The target is a bacterial protein of the HicB family, or possibly a single domain of one. The site considered here joins a strand surface (W14, I16, Q18, S25, S26, Q27) to a helical one (N37, E40, A41, L44, Y45, F46), bordered by the loop residues D23, V24, E47, P48 and P49. The binder is a nanobody of 113 residues, numbered sequentially along its chain.

Target sequence: MQTFTASITQEDKWFIAQCLEVDVSSQGKSEDEAINNLREALELYFEPPRPTMMPKIRKFEVNIGSNEATSLSAD

Starting binder: DVQLVESGGGLVQPGGSLRLSCAASESISNLNLVAWYRQGPGEQRELVAVIFFGGSLKYADSVKGRFTISRDNAKNMVYLLMSNLRPEDTAVYYCNRGKKPPWGQGTQVTVSS

All structures and effects on binding described here are computed estimates, and none has been tested by experiment. Each variant is built from, and compared with, the best design so far, initially the starting binder.

If S29→R + F53→M + K58→Y + K100→R is applied to the binder, predicted binding falls sharply. In the starting design, S29 in CDR1 makes a backbone hydrogen bond to the target's Q27, and K100 in CDR3 forms a salt bridge with target E40. In CDR2, F53 lies across the target's I16, S25, S26 and Q27, while K58 hydrogen-bonds to the backbone of target L44, Y45 and E47. The variant cannot be placed reliably on the target, and no single mutation can be blamed.

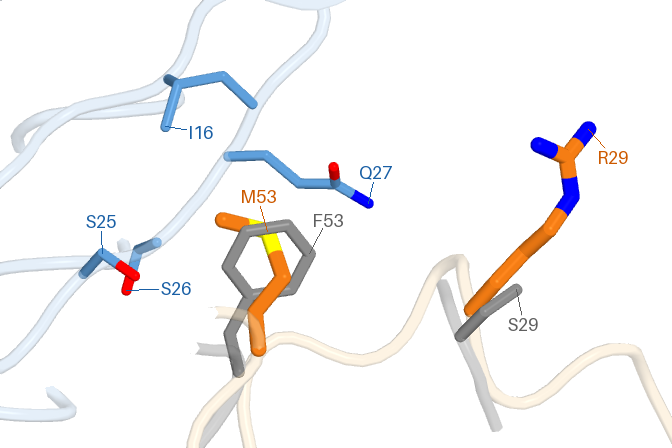
F53→M and S29→R with target I16, S25, S26 and Q27, the old side chains in gray, the new in orange and target residues in blue. These views use one predicted model apiece and draw its polar contacts as dashes; only those that persist from model to model count as bonds in the text.

Against the best design so far, F53→L is predicted to leave a poorer binder. Leucine remains hydrophobic but lacks the flat ring that covers the target's strands from I16 to Q27. Its contacts cannot be established, although the result suggests that hydrophobicity alone is insufficient here.

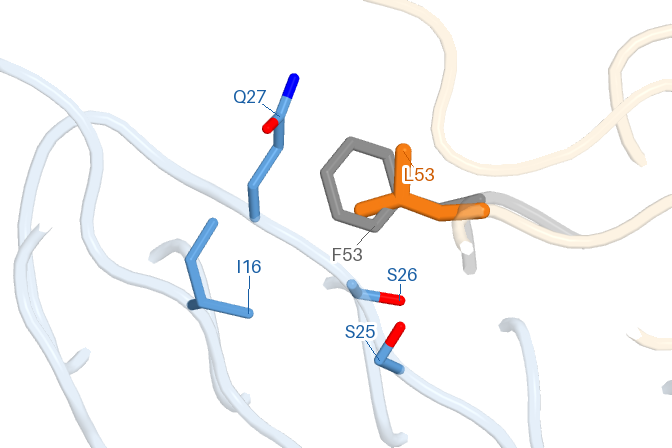
F53→L with target I16, S25, S26 and Q27.

The F53→I variant also binds less well in the model. Isoleucine keeps contact with the target's Q27 but gives up I16, S25 and S26. A shorter side chain, branched close to the backbone, apparently cannot span the surface that phenylalanine covers.

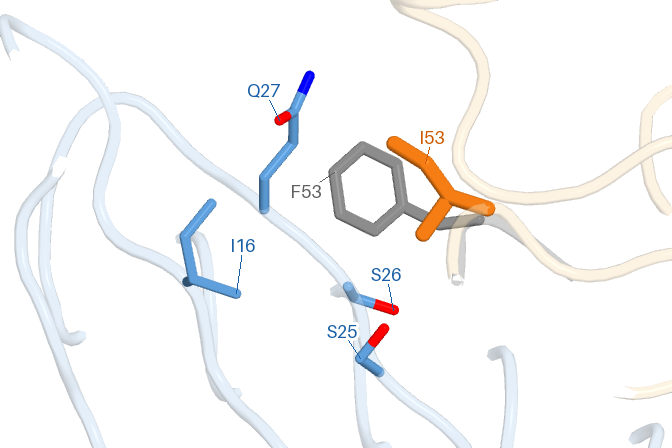
F53→I beside the target's I16, S25, S26 and Q27.

For N32→D + V50→P + G54→S + K58→E, the prediction is much weaker binding. Beforehand, the binder's N32 touches target S26 and N37 and hydrogen-bonds to the Q27 backbone, V50 rests against target L44, and G54 grazes target S25. No dependable binding mode emerges afterwards. The mutations add negative charge near an acidic target surface, remove the lysine's hydrogen-bond donor and put proline into a binder strand, any of which could be costly.

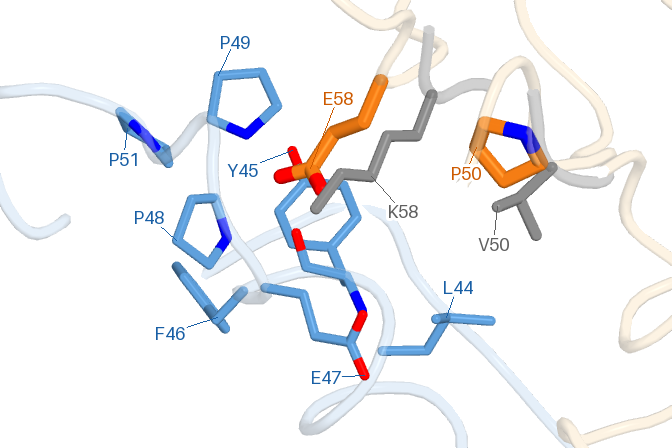
K58→E and V50→P, laid onto the earlier design's pose, with target L44, Y45, F46, E47 and nearby prolines.

With N32→L + L33→M + G54→A + K58→G, binding is expected to drop steeply. The binder's L33 originally sits against A41 and L44 of the target helix. Methionine preserves its nonpolar character, but leucine at 32 has no polar group and glycine at 58 has no side chain to reach the target backbone. Lost hydrogen bonds are a plausible cause, though the new complex is too uncertain to confirm it.

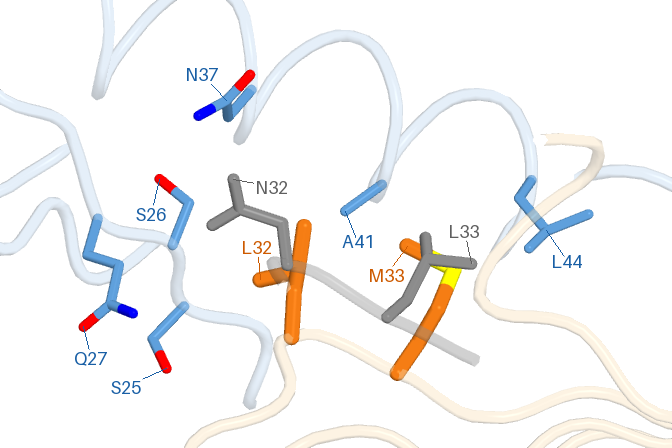
N32→L and L33→M with target S25, S26, Q27, N37, A41 and L44.

Relative to the best design so far, F53→R is predicted to make a far poorer binder. A flexible, charged side chain replaces the ring, and the model finds no convincing placement. The target's I16, S25, S26 and Q27 are all uncharged, so arginine would probably be partly buried without a compensating partner.

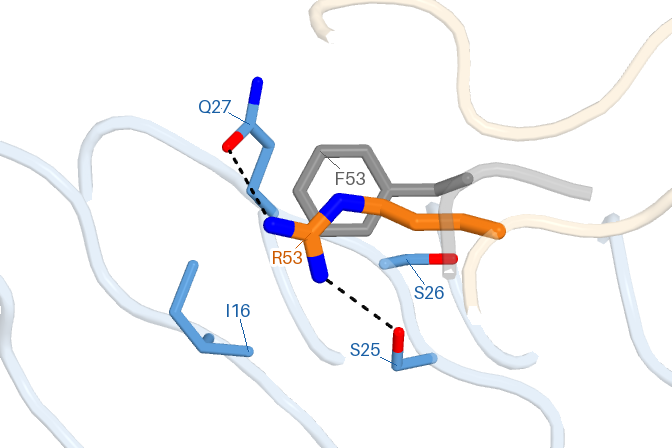
F53→R with the target strand residues I16, S25, S26 and Q27.

The S29→T + N30→D + F53→L + S56→V variant is modelled as a weaker binder. In the starting design, N30 only brushes the target's W14 and Q27, whereas S56 in CDR2 hydrogen-bonds to target D23, including its backbone. Valine has no hydroxyl for that role. The new contacts are unresolved, and since F53→L is unfavorable alone, the result says little about the other mutations.

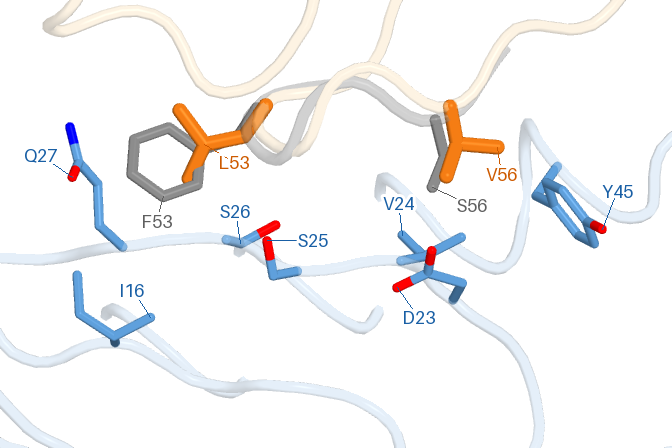
F53→L and S56→V with target I16, D23 to Q27, and Y45.

Introducing F53→L + S56→I + K99→R + P101→A lowers predicted binding. In CDR3, K99 originally forms a salt bridge with the target's E47, and P101 has no consistent partner. Arginine keeps the positive charge, but the ring at 53 and the hydroxyl at 56 are both gone. With no reliable geometry for the variant, it is unknown whether the salt bridge survives.

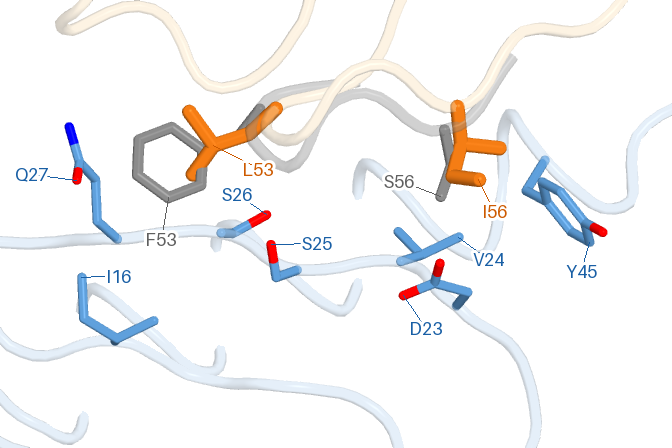
F53→L and S56→I with target I16, D23 to Q27, and Y45.

Compared with the best design so far, N32→Y + V50→L + F53→N + Y59→W is expected to bind far less well. The binder's Y59 has only a glancing contact with target P49. The other mutations enlarge the side chains facing target N37 and L44 and shrink the one covering the strands. Crowding together with lost coverage could explain the result, but the variant's orientation remains undetermined.

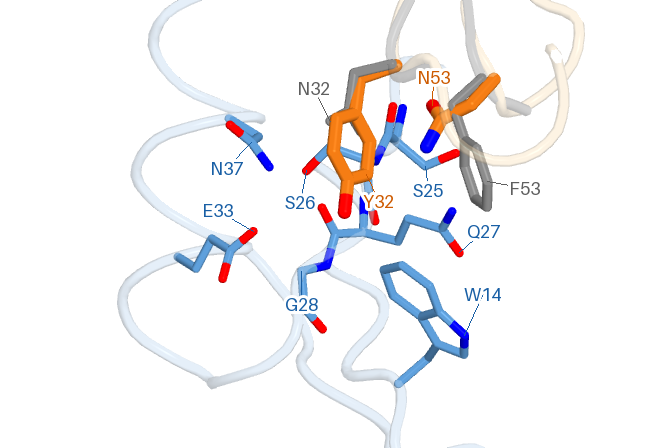
N32→Y and F53→N, laid onto the earlier design's pose, with target residues including W14, S26, Q27 and N37.

The F52→Y variant is a weaker binder by prediction. F52, in CDR2, sits among the target's V24, A41 and Y45. Tyrosine retains these contacts and adds a hydrogen bond to the Y45 backbone, so the contacts alone do not explain the decline. One possibility is that burying a hydroxyl in this largely nonpolar spot costs more than the bond returns.

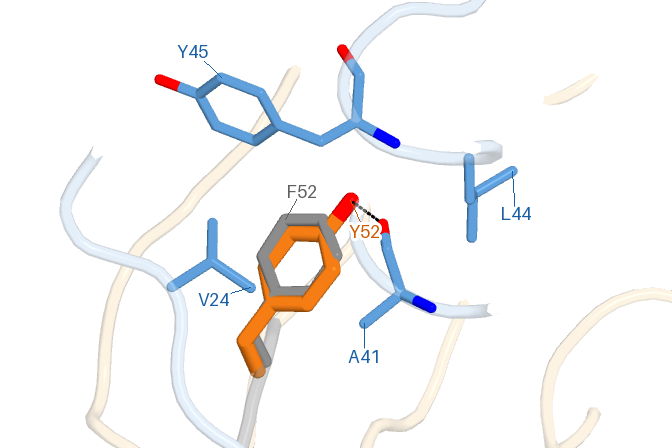
F52→Y with target V24, A41, L44 and Y45.

If the binder carries N32→A + A35→R + F52→N + K58→T, its computed binding falls a long way. A35, which lightly touches the target's L44, becomes large and charged. The F52 ring is lost from beside target V24, A41 and Y45, and the hydrogen-bonding side chains at 32 and 58 are shortened. No trustworthy complex results, and these effects cannot be separated.

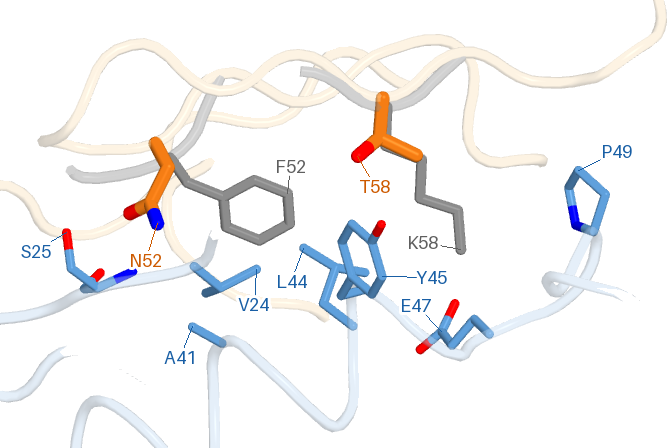
K58→T and F52→N, laid onto the earlier design's pose, with target residues including V24, A41, L44, Y45 and E47.

Set against the best design so far, N30→S + F53→P + S56→K + K100→R is predicted to leave a much poorer binder. In principle, lysine at 56 could pair with the target's D23, and arginine at 100 could keep the salt bridge to target E40. Neither can be verified because the model does not settle on a placement, and proline meanwhile removes the aromatic cover from the target's strands.

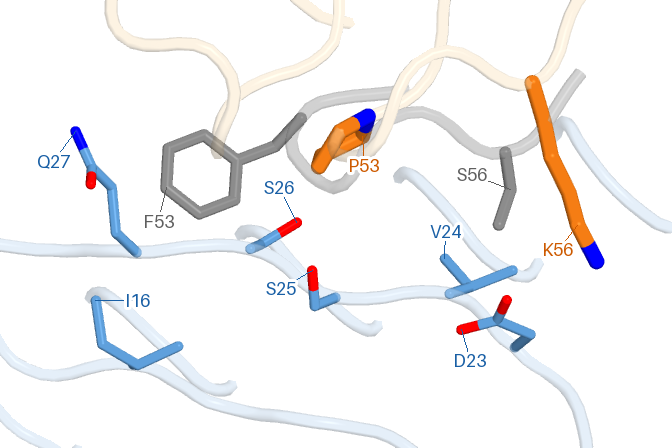
F53→P and S56→K with target I16 and D23 to Q27.

On its own, F53→P gives a far weaker binder in the model, again without a well-defined complex. Proline has little reach toward the target's I16 and Q27, and it restricts the backbone, which may distort CDR2. This mutation could therefore account for the preceding result by itself.

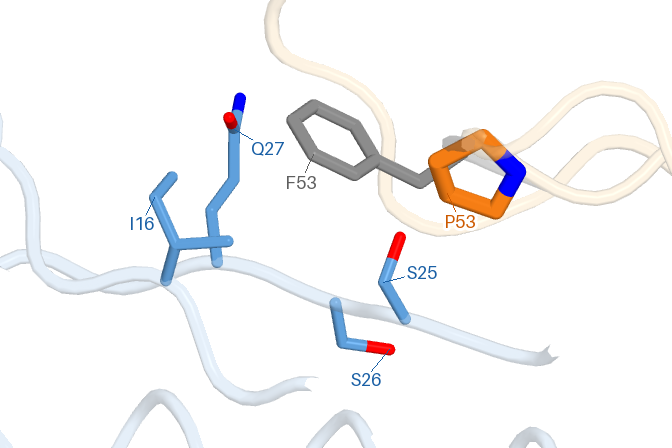
F53→P with target I16, S25, S26 and Q27.

For L31→F + F53→L + G54→R + S56→K, the prediction is weaker binding. The binder's L31 has no persistent target contact, while G54 and S56 lie by target S25 and D23, respectively. The new contacts are uncertain, but adding positive charges near D23 does not appear to make up for the missing ring at 53.

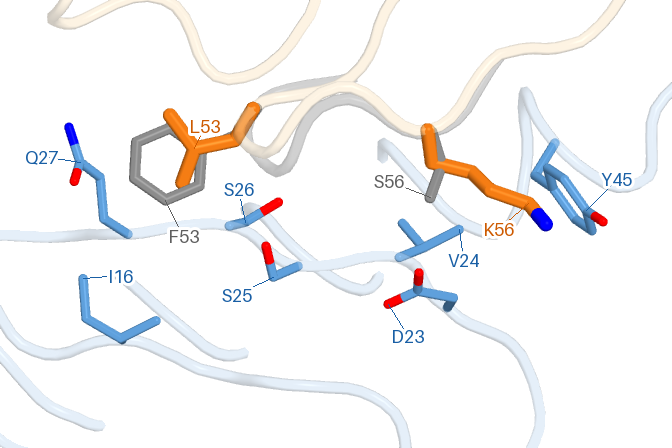
F53→L and S56→K with target I16, D23 to Q27, and Y45.

When S29→H is applied, predicted binding rises. Serine at this CDR1 position makes a backbone hydrogen bond to the target's Q27, whereas histidine only skims that residue. These contacts do not explain the gain, although an effect on the shape of the loop is conceivable. The mutation is carried forward in the new best design so far.

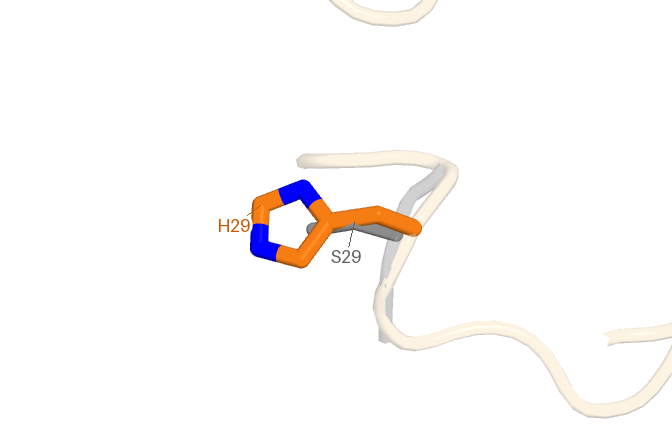
S29→H, with no target residue close enough to be drawn.

Against that design, L33→H + F53→Y + G54→N + G98→S is predicted to make a better binder. H33 keeps the leucine's contacts with target A41 and L44, extends to N37 and E40, and hydrogen-bonds to E40. Y53 preserves the ring's coverage of target I16, S25, S26 and Q27 while adding a hydrogen bond to Q27. Where glycine only grazed target S25, N54 lies against V24 and S25 and hydrogen-bonds to D23, including its backbone. In CDR3, S98 contacts target E40, whereas glycine had only a faint contact with L44.

Neighboring binder residues adjust as well. H29 now meets the target's W14, and N30 hydrogen-bonds to target Q27. N32 rests against target S26 but loses hydrogen bonds to it and to the N37 backbone, and the binder's framework residue L47 leaves target L44. The gain may come from adding polar partners while preserving most of the packing, but it cannot be assigned to one mutation. All four are retained.

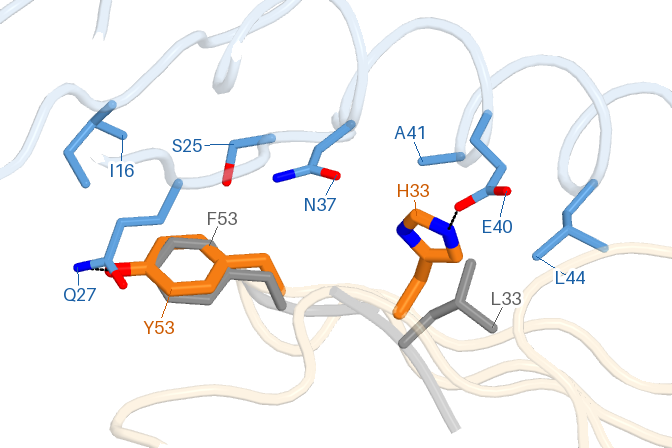
F53→Y and L33→H with target I16, S25, Q27, N37, E40, A41 and L44.

The best design overall is thus S29→H + L33→H + F53→Y + G54→N + G98→S. It is predicted to bind far better than the starting binder, with moderate confidence in the modelled interface.

Final binder: DVQLVESGGGLVQPGGSLRLSCAASESIHNLNHVAWYRQGPGEQRELVAVIFYNGSLKYADSVKGRFTISRDNAKNMVYLLMSNLRPEDTAVYYCNRSKKPPWGQGTQVTVSS

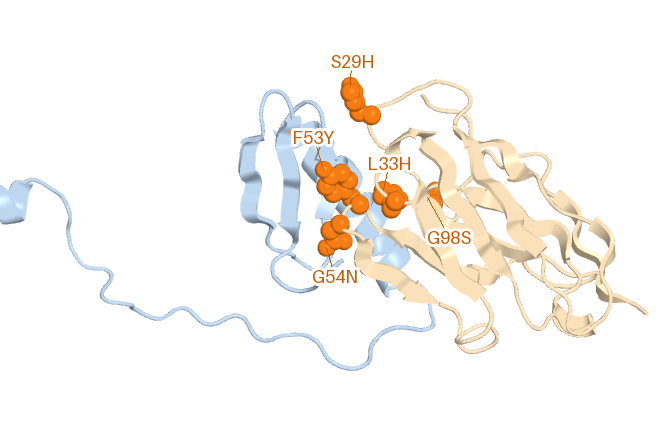
The whole final complex, with the target in pale blue, the binder in pale orange and the side chains that differ from the start as orange spheres.

For this target, the predictions favor neighboring aromatic residues in CDR2. Binder position 53 suits phenylalanine or, in the final combination, tyrosine, lying across the target's strands. Leucine, isoleucine, arginine and proline each weaken predicted binding there. Position 52 prefers phenylalanine to tyrosine and, with V50 and A35, covers the nonpolar patch around target L44.

Around this core, the models favor hydrogen-bonding side chains: H33 toward target E40, N54 and S56 toward D23, N30 and N32 toward Q27, and K58 toward the backbone at the end of the helix. Their support comes from contacts and combined mutations, whereas histidine at 29 improves the prediction by itself. Every variant that replaces N32 or K58 is predicted to bind far worse, so both are sensibly kept, although neither is changed alone. The main things to avoid are a nonaromatic residue at 53, a hydroxyl on the ring at 52, and the simultaneous removal of several established contacts.